An arginine on a loop of the target lay at the heart of the binding site, with both chains of an antibody Fv gathered around it. The target was an extracellular endo-alpha-(1->5)-L-arabinanase C-terminal domain-containing protein from unclassified Gemmatimonadota. All structures here were computed, so every effect on binding is a prediction and not a measurement.

Target sequence: MRPLLLSTIVLATAYAGAASAQNIKRSDLAGTWEVKTDSGVASVIRVSANGKRWTLAFAGRKPIALRVVASGGDSIVLQAGRFPSVLRPGQTVTRLREVGHFTGDAVTGTYEAHYAKGGVLNGTFSGTRKTK

Starting Fv: VH: DVQLQESGPSLVKPSQTLSLTCSVTGDTKTINDWSWIRKFPGNRLEYMGYVFDPDYSEYNPSLKSRISITRDTSKNQYYLDLNSVTTEDTATYYCANGDLEYWGQGTLVTVSA VL: DIVLTQSPATLSVTPGNSVSLSCRASQSVGDDLHWYQQKSHESPRLLIKAASTRASGIPSRFSGSGSGTDFTLSINSVETEDFGMYFCQQDSTTFPTFGGGTKLEIK

Backbone model:
């Protein structure tokens, strides 16, 4: 049975973790992450030293807030508010929800982009942390 | 080991802009956000806002229309600008890092006619 | 907006006695609650981070406990240098808030 809790609650690590597995310590994620989606959209995620402040910046755009909604196990649930869509010019994403799974300097995850005109675009992303 | 120091005027007239500089020395390799905090007479602390690298800032909603926090990475300096001050802005102003572990010594700013 | 309520506002103690200071959050902050000491004419000094971890160089007579909404700073055998203001602070969100403080004074 696959754990389903990444989208709704803090993920327990028991299914995948060894006895030493613990909840992600957000301060361990500090730095700059280069991320790319399954459709090739590049972005940069920056994480503050204590892991409390996150931003998302698409190429050529100003950073926007990326809020930590939940965390647990190897997973962080992130949300951004309204911004102009990269993939659908002229349209507005009203909410972006991401679930990232972090291991060392690597991240993989899924996203949901909700549009002002309706509809939801789902996809995947992956990335690596760069030296500060 | 990080040291922060506030500088700027100690007296500002009502309606003017209060401008302060935070100068940072030491090893900042693991620090990427910087804060301003003030303490009013009567010992109430207020978090004013922060700047996060690159040029992302978030401000206390009570100050949002009046405040700007910016940086000059080449000088290791961070700036507070507070517009349209009143006597209620009289306080000791501190700069600090994002997790509030390292603080400057504080600078008292009096707003008086 | 997370409000931190500290009690008592003032606490008078004879040196050598032990005291506890309370901080209550208006909503859960998990373990993201920190304690500061501020003496006259000094900057705040971090005492306890993440509810219970002493900051570097802090004497063992200081300890913190609690999680969620109710937190306690304990000072075992108060020394004369301990008098001053004590603040709690939360950073469970991107925007920290502070408690109103407790003044620890000599009885």

Binder residues are marked HC (heavy chain) or LC (light chain), and unmarked residues belong to the target. Numbering is sequential along each chain.

At the start, that arginine, Arg53, formed a salt bridge with HC Asp33, rested against HC Tyr50, and hydrogen-bonded to HC Tyr47 and the backbone of LC Thr94. Next door, Lys52 paired with LC Asp32, while HC Phe52 and HC Tyr56 covered the adjoining strands and loops.

## Round 1: HC Tyr50Arg

The first mutation replaced the ring lying against Arg53 with an arginine. Versus the starting design, the variant was predicted to be a far weaker binder, and it was dropped. It could not be placed reliably on the target. Most likely, a positive charge beside Arg53 brought repulsion where the ring had offered a flat packing surface.

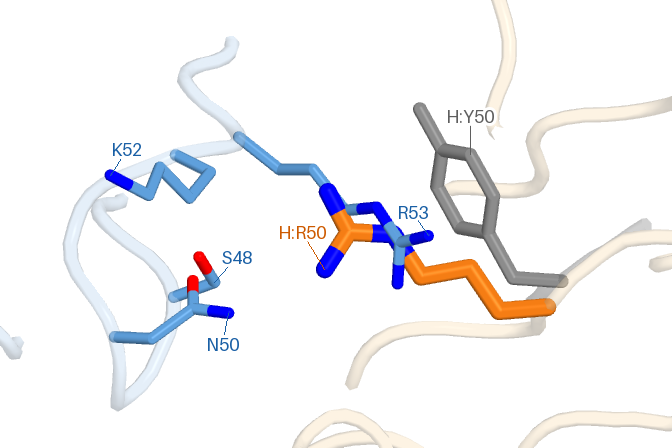
HC Tyr50Arg laid onto the earlier pose, with the old side chain gray, the new one orange, and target Ser48, Asn50, Lys52 and Arg53 blue. Here and below, any dashes link polar atoms that lie close in one sampled model; the text counts only contacts that most of the models share.

## Round 2: HC Asn32Phe + HC Asp33Glu

HC Asn32 hydrogen-bonded to the backbone of Val47 and Ala49 and touched Ser48, while HC Asp33 paired with Arg53. With both mutations, predicted affinity worsened sharply, and no trustworthy complex emerged. A phenylalanine side chain cannot make those hydrogen bonds, and glutamate carries its charge one carbon farther out. Either change could have been responsible.

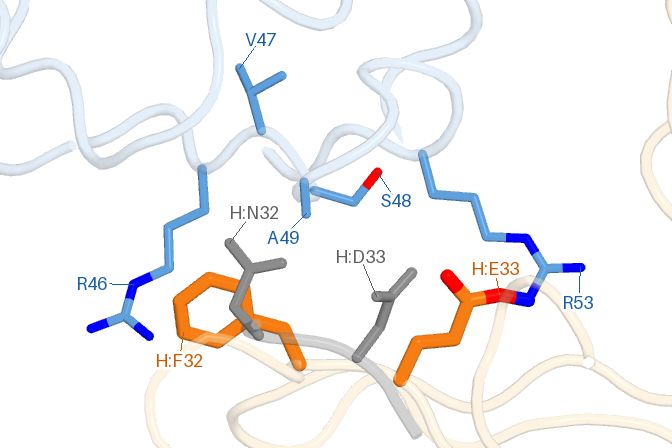
HC Asn32Phe + HC Asp33Glu, with target Val47, Ser48, Ala49 and Arg53.

## Round 3: HC Asp53Thr

HC Asp53 only grazed Arg46. With threonine there, computed affinity decreased relative to the working design. The new residue grazed Arg46 too, so the contacts did not explain the loss, although a negative charge near that arginine may have helped from a distance.

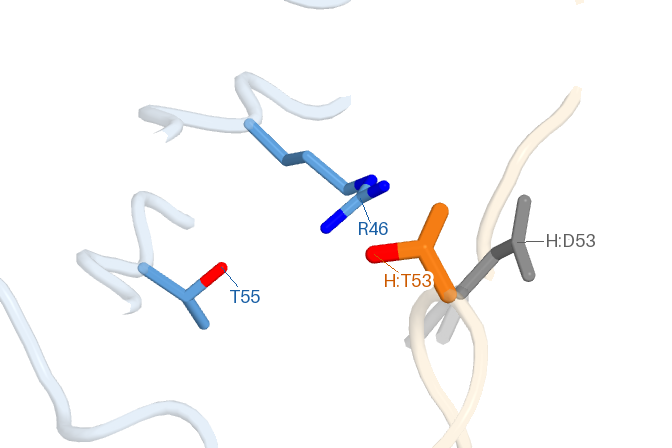
HC Asp53Thr, with target Arg46 and Thr55.

## Round 4: LC Thr93Arg

LC Thr93 made marginal contact with Lys52. In the arginine variant, modelled recognition of the target was poorer than in the working design. The arginine found no lasting partner, and neighbouring LC Thr94 lost both its backbone hydrogen bond and its packing with Arg53. A long cation near two basic target residues may have unsettled the binder loop.

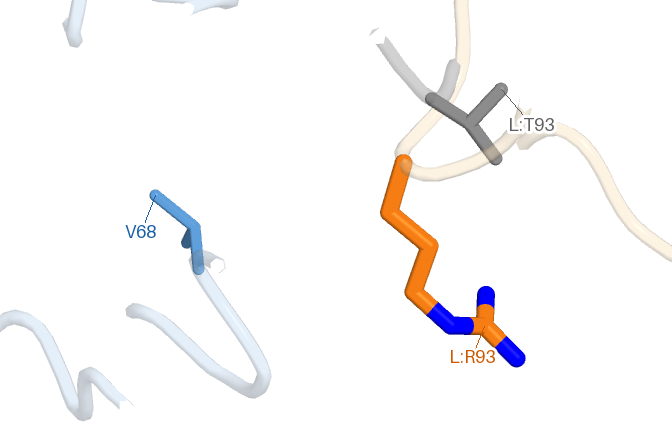
LC Thr93Arg, with target Val68.

## Round 5: HC Phe52Tyr

This mutation added a hydroxyl to a ring nestled against Arg46, Val47, Ser48, Arg53, Trp54 and Thr55. Versus the working design, the variant was expected to bind far more weakly. Its position on the target became uncertain. The ring probably fitted too closely to leave room, or a hydrogen-bond partner, for an extra polar group.

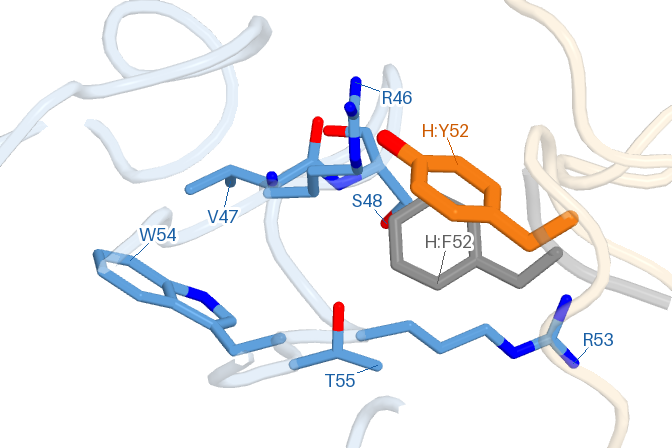
HC Phe52Tyr laid onto the earlier pose, with target Arg46, Val47, Ser48, Arg53, Trp54 and Thr55.

## Round 6: LC Pro96Lys

LC Pro96, in CDR-L3, just brushed Arg53. With lysine in its place, predicted affinity worsened greatly, and the modelling gave no dependable arrangement. Losing proline's hold on the loop and adding positive charge near Arg53 were both plausible causes. The starting Fv remained the working design.

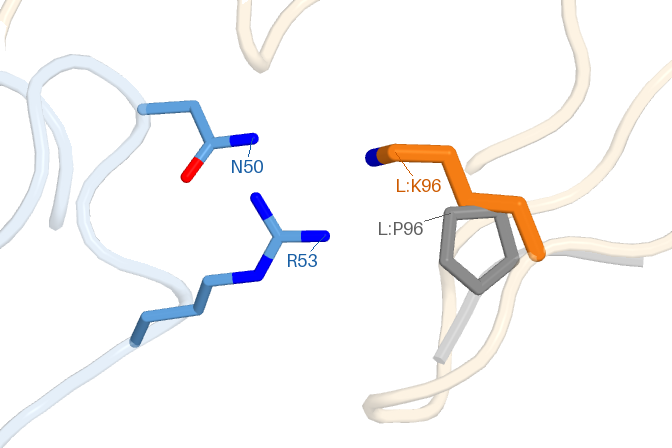
LC Pro96Lys, with target Asn50 and Arg53.

## Round 7: HC Asp99Gly

HC Asp99, in CDR-H3, leaned on Asn50 without forming a salt bridge to the target. With glycine there, computed affinity increased, and the variant became the working design. Only a faint contact with Asn50 remained, so packing at this position did not explain the gain. Removing a carboxylate that was costly to strip of water may have helped, as may freeing the loop.

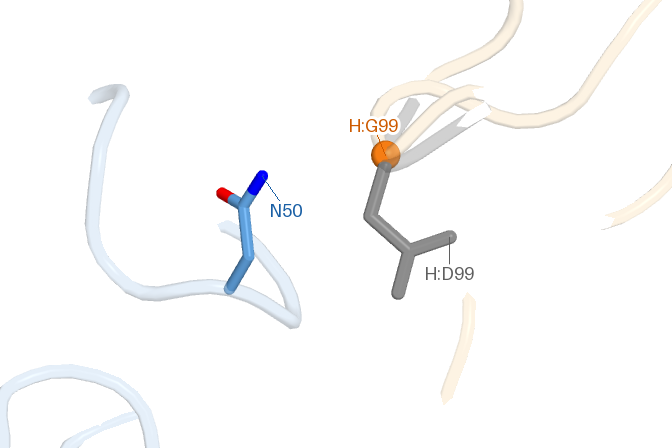
HC Asp99Gly, with target Asn50.

## Round 8: LC Asp91Gln

In the working design, LC Asp91 now held Lys52 through a salt bridge, packing and a hydrogen bond from its own backbone. In the glutamine variant, predicted recognition was far poorer. No binding mode could be assigned with confidence. A neutral amide cannot form the salt bridge, and its greater length may have added to the problem.

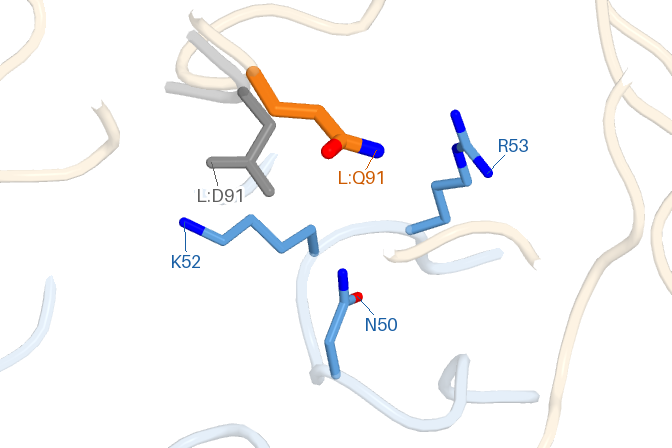
LC Asp91Gln laid onto the earlier pose, with target Asn50, Lys52 and Arg53.

## Round 9: LC Asp91Glu

The same partner of Lys52 was next lengthened with its charge intact. Versus the working design, this variant was predicted to be the weaker binder. Glutamate still touched Lys52 and gained a hydrogen bond to Asn50, but the salt bridge and backbone hydrogen bond were gone. Together, the two substitutions suggested that both the charge and the short reach of aspartate mattered.

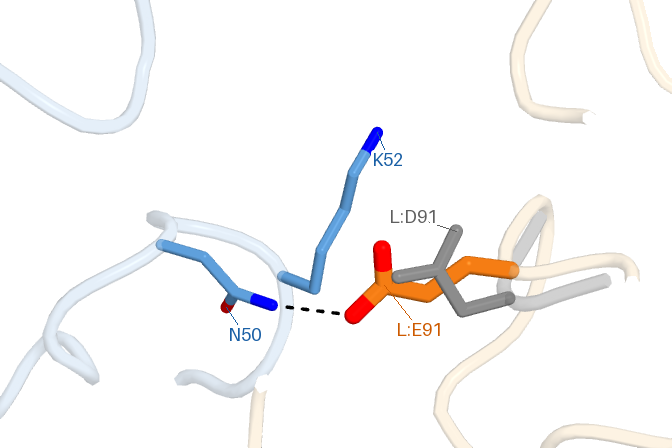
LC Asp91Glu, with target Asn50 and Lys52.

## Round 10: HC Asn32Asp

Here the amide that bonded to the backbone of Val47 and Ala49 became a carboxylate of nearly the same shape. Predicted affinity for the target improved, and the mutation was carried forward.

HC Asp32 kept the backbone bond to Ala49, gave up the one to Val47, and lay against Ser48 and Ala49. Elsewhere, HC Asp33 gained packing with Arg53, the backbone of HC Asp53 bonded to Arg46, and HC Tyr56 bonded to the backbone of Ala65. Meanwhile HC Phe52 lost touch with Val47 and Trp54, and LC Thr94 stopped packing against Arg53. The benefit may have come from this resettling, or from extra negative charge facing a basic site.

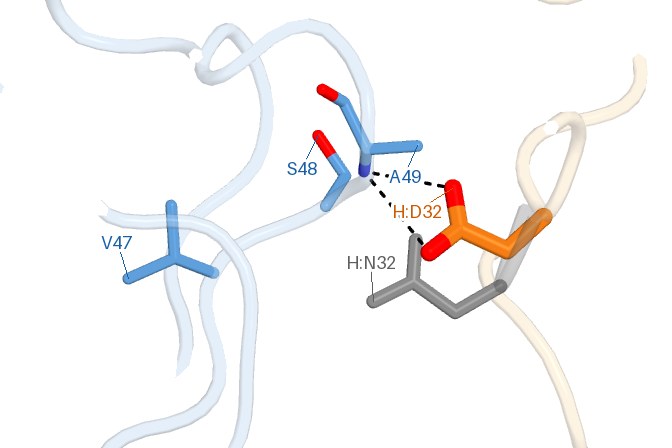
HC Asn32Asp, with target Val47, Ser48 and Ala49.

## Round 11: HC Tyr56Leu

HC Tyr56 spread across Thr55, Pro63, Ile64 and Ala65 and held its new hydrogen bond to the Ala65 backbone. With leucine there, computed affinity fell steeply relative to the working design, and the geometry of the complex was left in doubt. Leucine is hydrophobic, but its smaller, branched shape probably could not cover this patch as a flat ring did. It also lacked the hydroxyl.

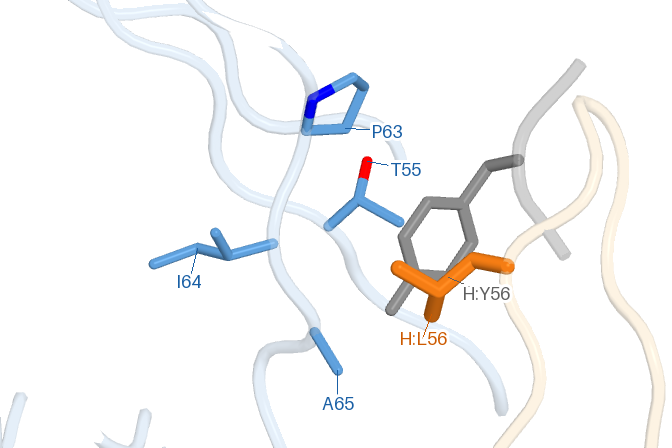
HC Tyr56Leu, with target Thr55, Pro63, Ile64 and Ala65.

## Round 12: HC Glu58Phe

By this stage HC Glu58 formed a salt bridge with Arg67. In the phenylalanine variant, modelled recognition was much poorer, with no credible placement on the target. Aromatic rings can stack against arginine, but here a bulky ring apparently could not stand in for the charge pair.

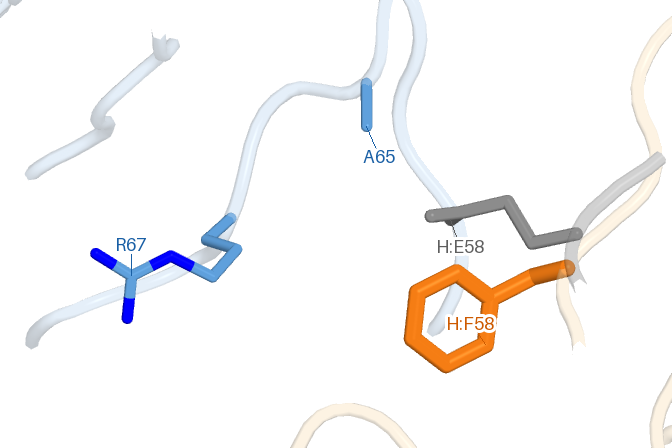
HC Glu58Phe, with target Ala65 and Arg67.

## Round 13: HC Glu58Arg + HC Gly99Lys

These mutations replaced the acid paired with Arg67 and the glycine that skimmed Asn50. Versus the working design, the variant was predicted to bind far more weakly, and its contacts could not be read reliably. Removing an acid and adding two cations probably repelled the basic site, although the share of each mutation was unknown.

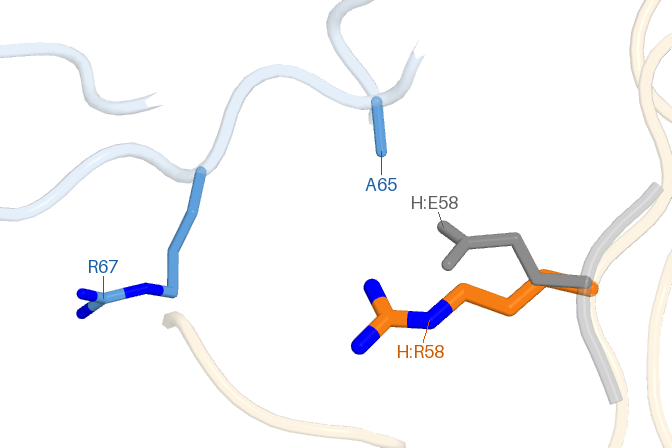
HC Glu58Arg, with target Ala65 and Arg67.

## Round 14: HC Tyr50Asp

The tyrosine against Arg53 was now exchanged for an acid. Predicted affinity worsened severely. HC Asp50 did form a salt bridge with Arg53, and HC Glu58 came into contact with that arginine too. However, HC Asp33 lost its salt bridge and packing with Arg53, and HC Tyr47 lost its hydrogen bond. The new charge pair thus came at the expense of an existing network. Since both arginine and aspartate fared badly here, the ring itself probably helped position Arg53.

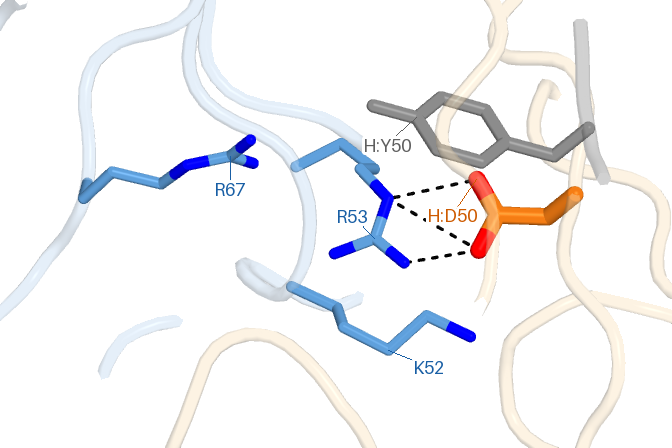
HC Tyr50Asp, with target Lys52, Arg53 and Arg67.

## Round 15: HC Tyr56Phe + HC Gly99Thr

One mutation removed the hydroxyl bonded to the Ala65 backbone, and the other put a side chain where glycine had scarcely reached Asn50. Computed affinity increased relative to the working design, and both were kept.

HC Phe56 still covered Thr55, Pro63, Ile64 and Ala65, and HC Thr99 settled against Asn50, although LC Asp32 lost its salt bridge with Lys52. Set beside the leucine result, this suggested that the ring at HC 56 mattered more than the hydroxyl. Threonine may have restored contact without the charge of the original aspartate. Neither mutation was tested alone, so the gain belonged to the pair.

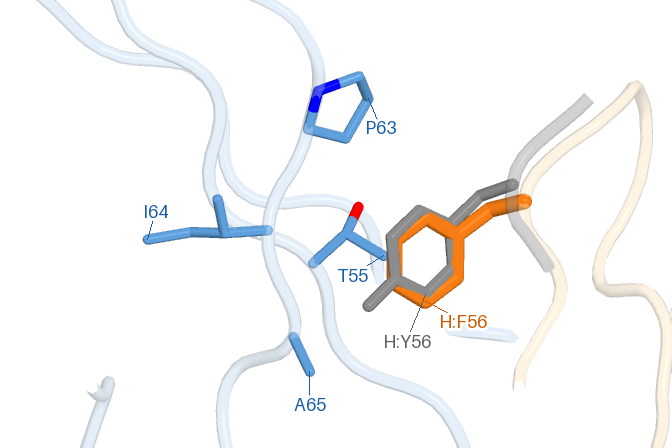
HC Tyr56Phe, with target Thr55, Pro63, Ile64 and Ala65.

## Round 16: HC Tyr50Arg

The mutation from round 1 returned in the updated working design, where HC Tyr50 still lay against Arg53. Predicted recognition was again far poorer, with no well-defined complex. The intervening changes had apparently not made it any easier to trade this ring for a positive charge.

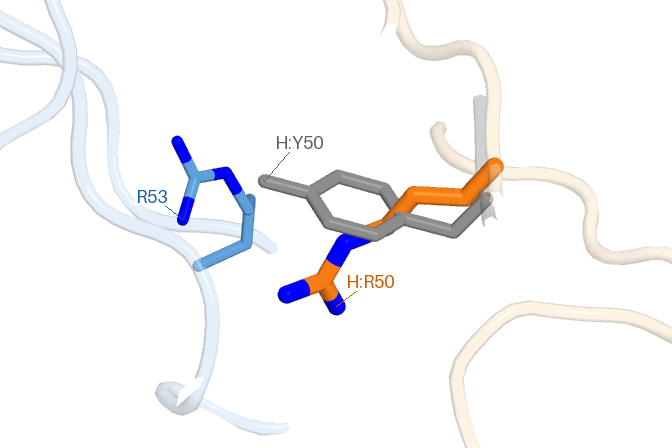
HC Tyr50Arg, with target Arg53.

## Round 17: HC Gly98Tyr + LC Thr94Val

HC Gly98 hydrogen-bonded through its backbone to Lys52, and LC Thr94 now rested against Arg67. Versus the working design, the double variant was expected to be a much weaker binder, and it was dropped. Its docking was too uncertain to interpret. Tyrosine may have crowded a close backbone approach, or the threonine hydroxyl may have been missed, but the two effects could not be separated.

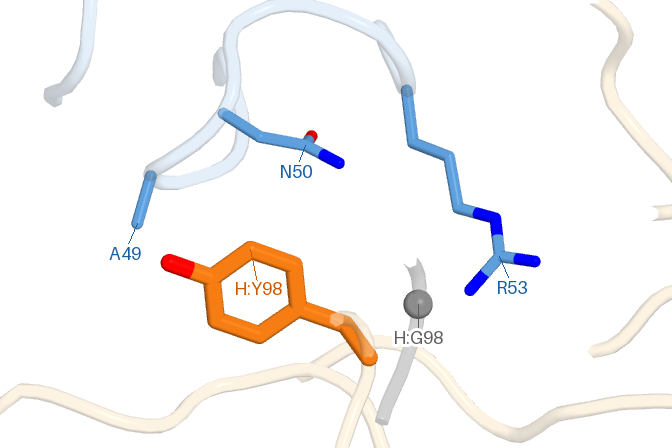
HC Gly98Tyr, with target Ala49, Asn50 and Arg53.

## What this target wants from a binder

The best design was the one from round 15, carrying HC Asn32Asp + HC Tyr56Phe + HC Asp99Thr relative to the start. It was predicted to bind far better than the starting Fv, and its interface was modelled with confidence.

Final Fv: VH: DVQLQESGPSLVKPSQTLSLTCSVTGDTKTIDDWSWIRKFPGNRLEYMGYVFDPDFSEYNPSLKSRISITRDTSKNQYYLDLNSVTTEDTATYYCANGTLEYWGQGTLVTVSA VL: DIVLTQSPATLSVTPGNSVSLSCRASQSVGDDLHWYQQKSHESPRLLIKAASTRASGIPSRFSGSGSGTDFTLSINSVETEDFGMYFCQQDSTTFPTFGGGTKLEIK

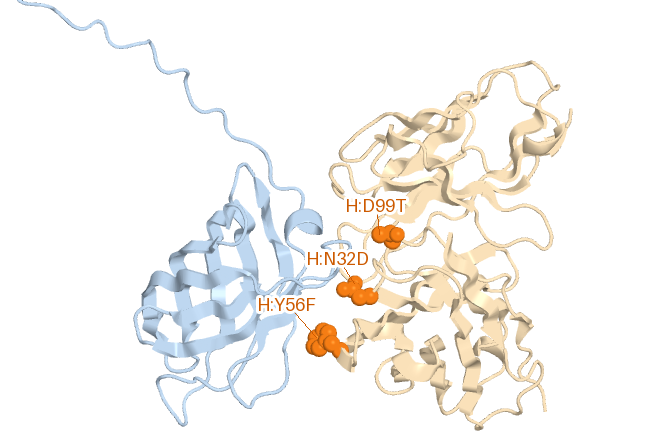
The whole final complex, with the target pale blue, the binder pale orange, and side chains that differ from the start as orange spheres.

The predictions favored precisely placed acids facing the target's basic residues: HC Asp33 for Arg53, HC Glu58 for Arg67, and the short LC Asp91 for Lys52. They also preferred aspartate at HC 32, beside Ser48 and Ala49, and at HC 53, near Arg46.

Aromatic rings supplied much of the modelled packing. The favored arrangement kept HC Tyr50 against Arg53, supported by the hydrogen bond from HC Tyr47, with phenylalanine at HC 52 and a ring at HC 56 over Thr55 and Pro63 to Ala65. In CDR-H3, it kept glycine at HC 98 and a small, uncharged residue at HC 99.

The predictions disfavored every variant that added a positive charge, along with a hydroxyl on HC Phe52, leucine at HC 56 and longer side chains at LC 91. Even on this basic surface, an extra acid was unfavorable when it displaced the ring beside Arg53.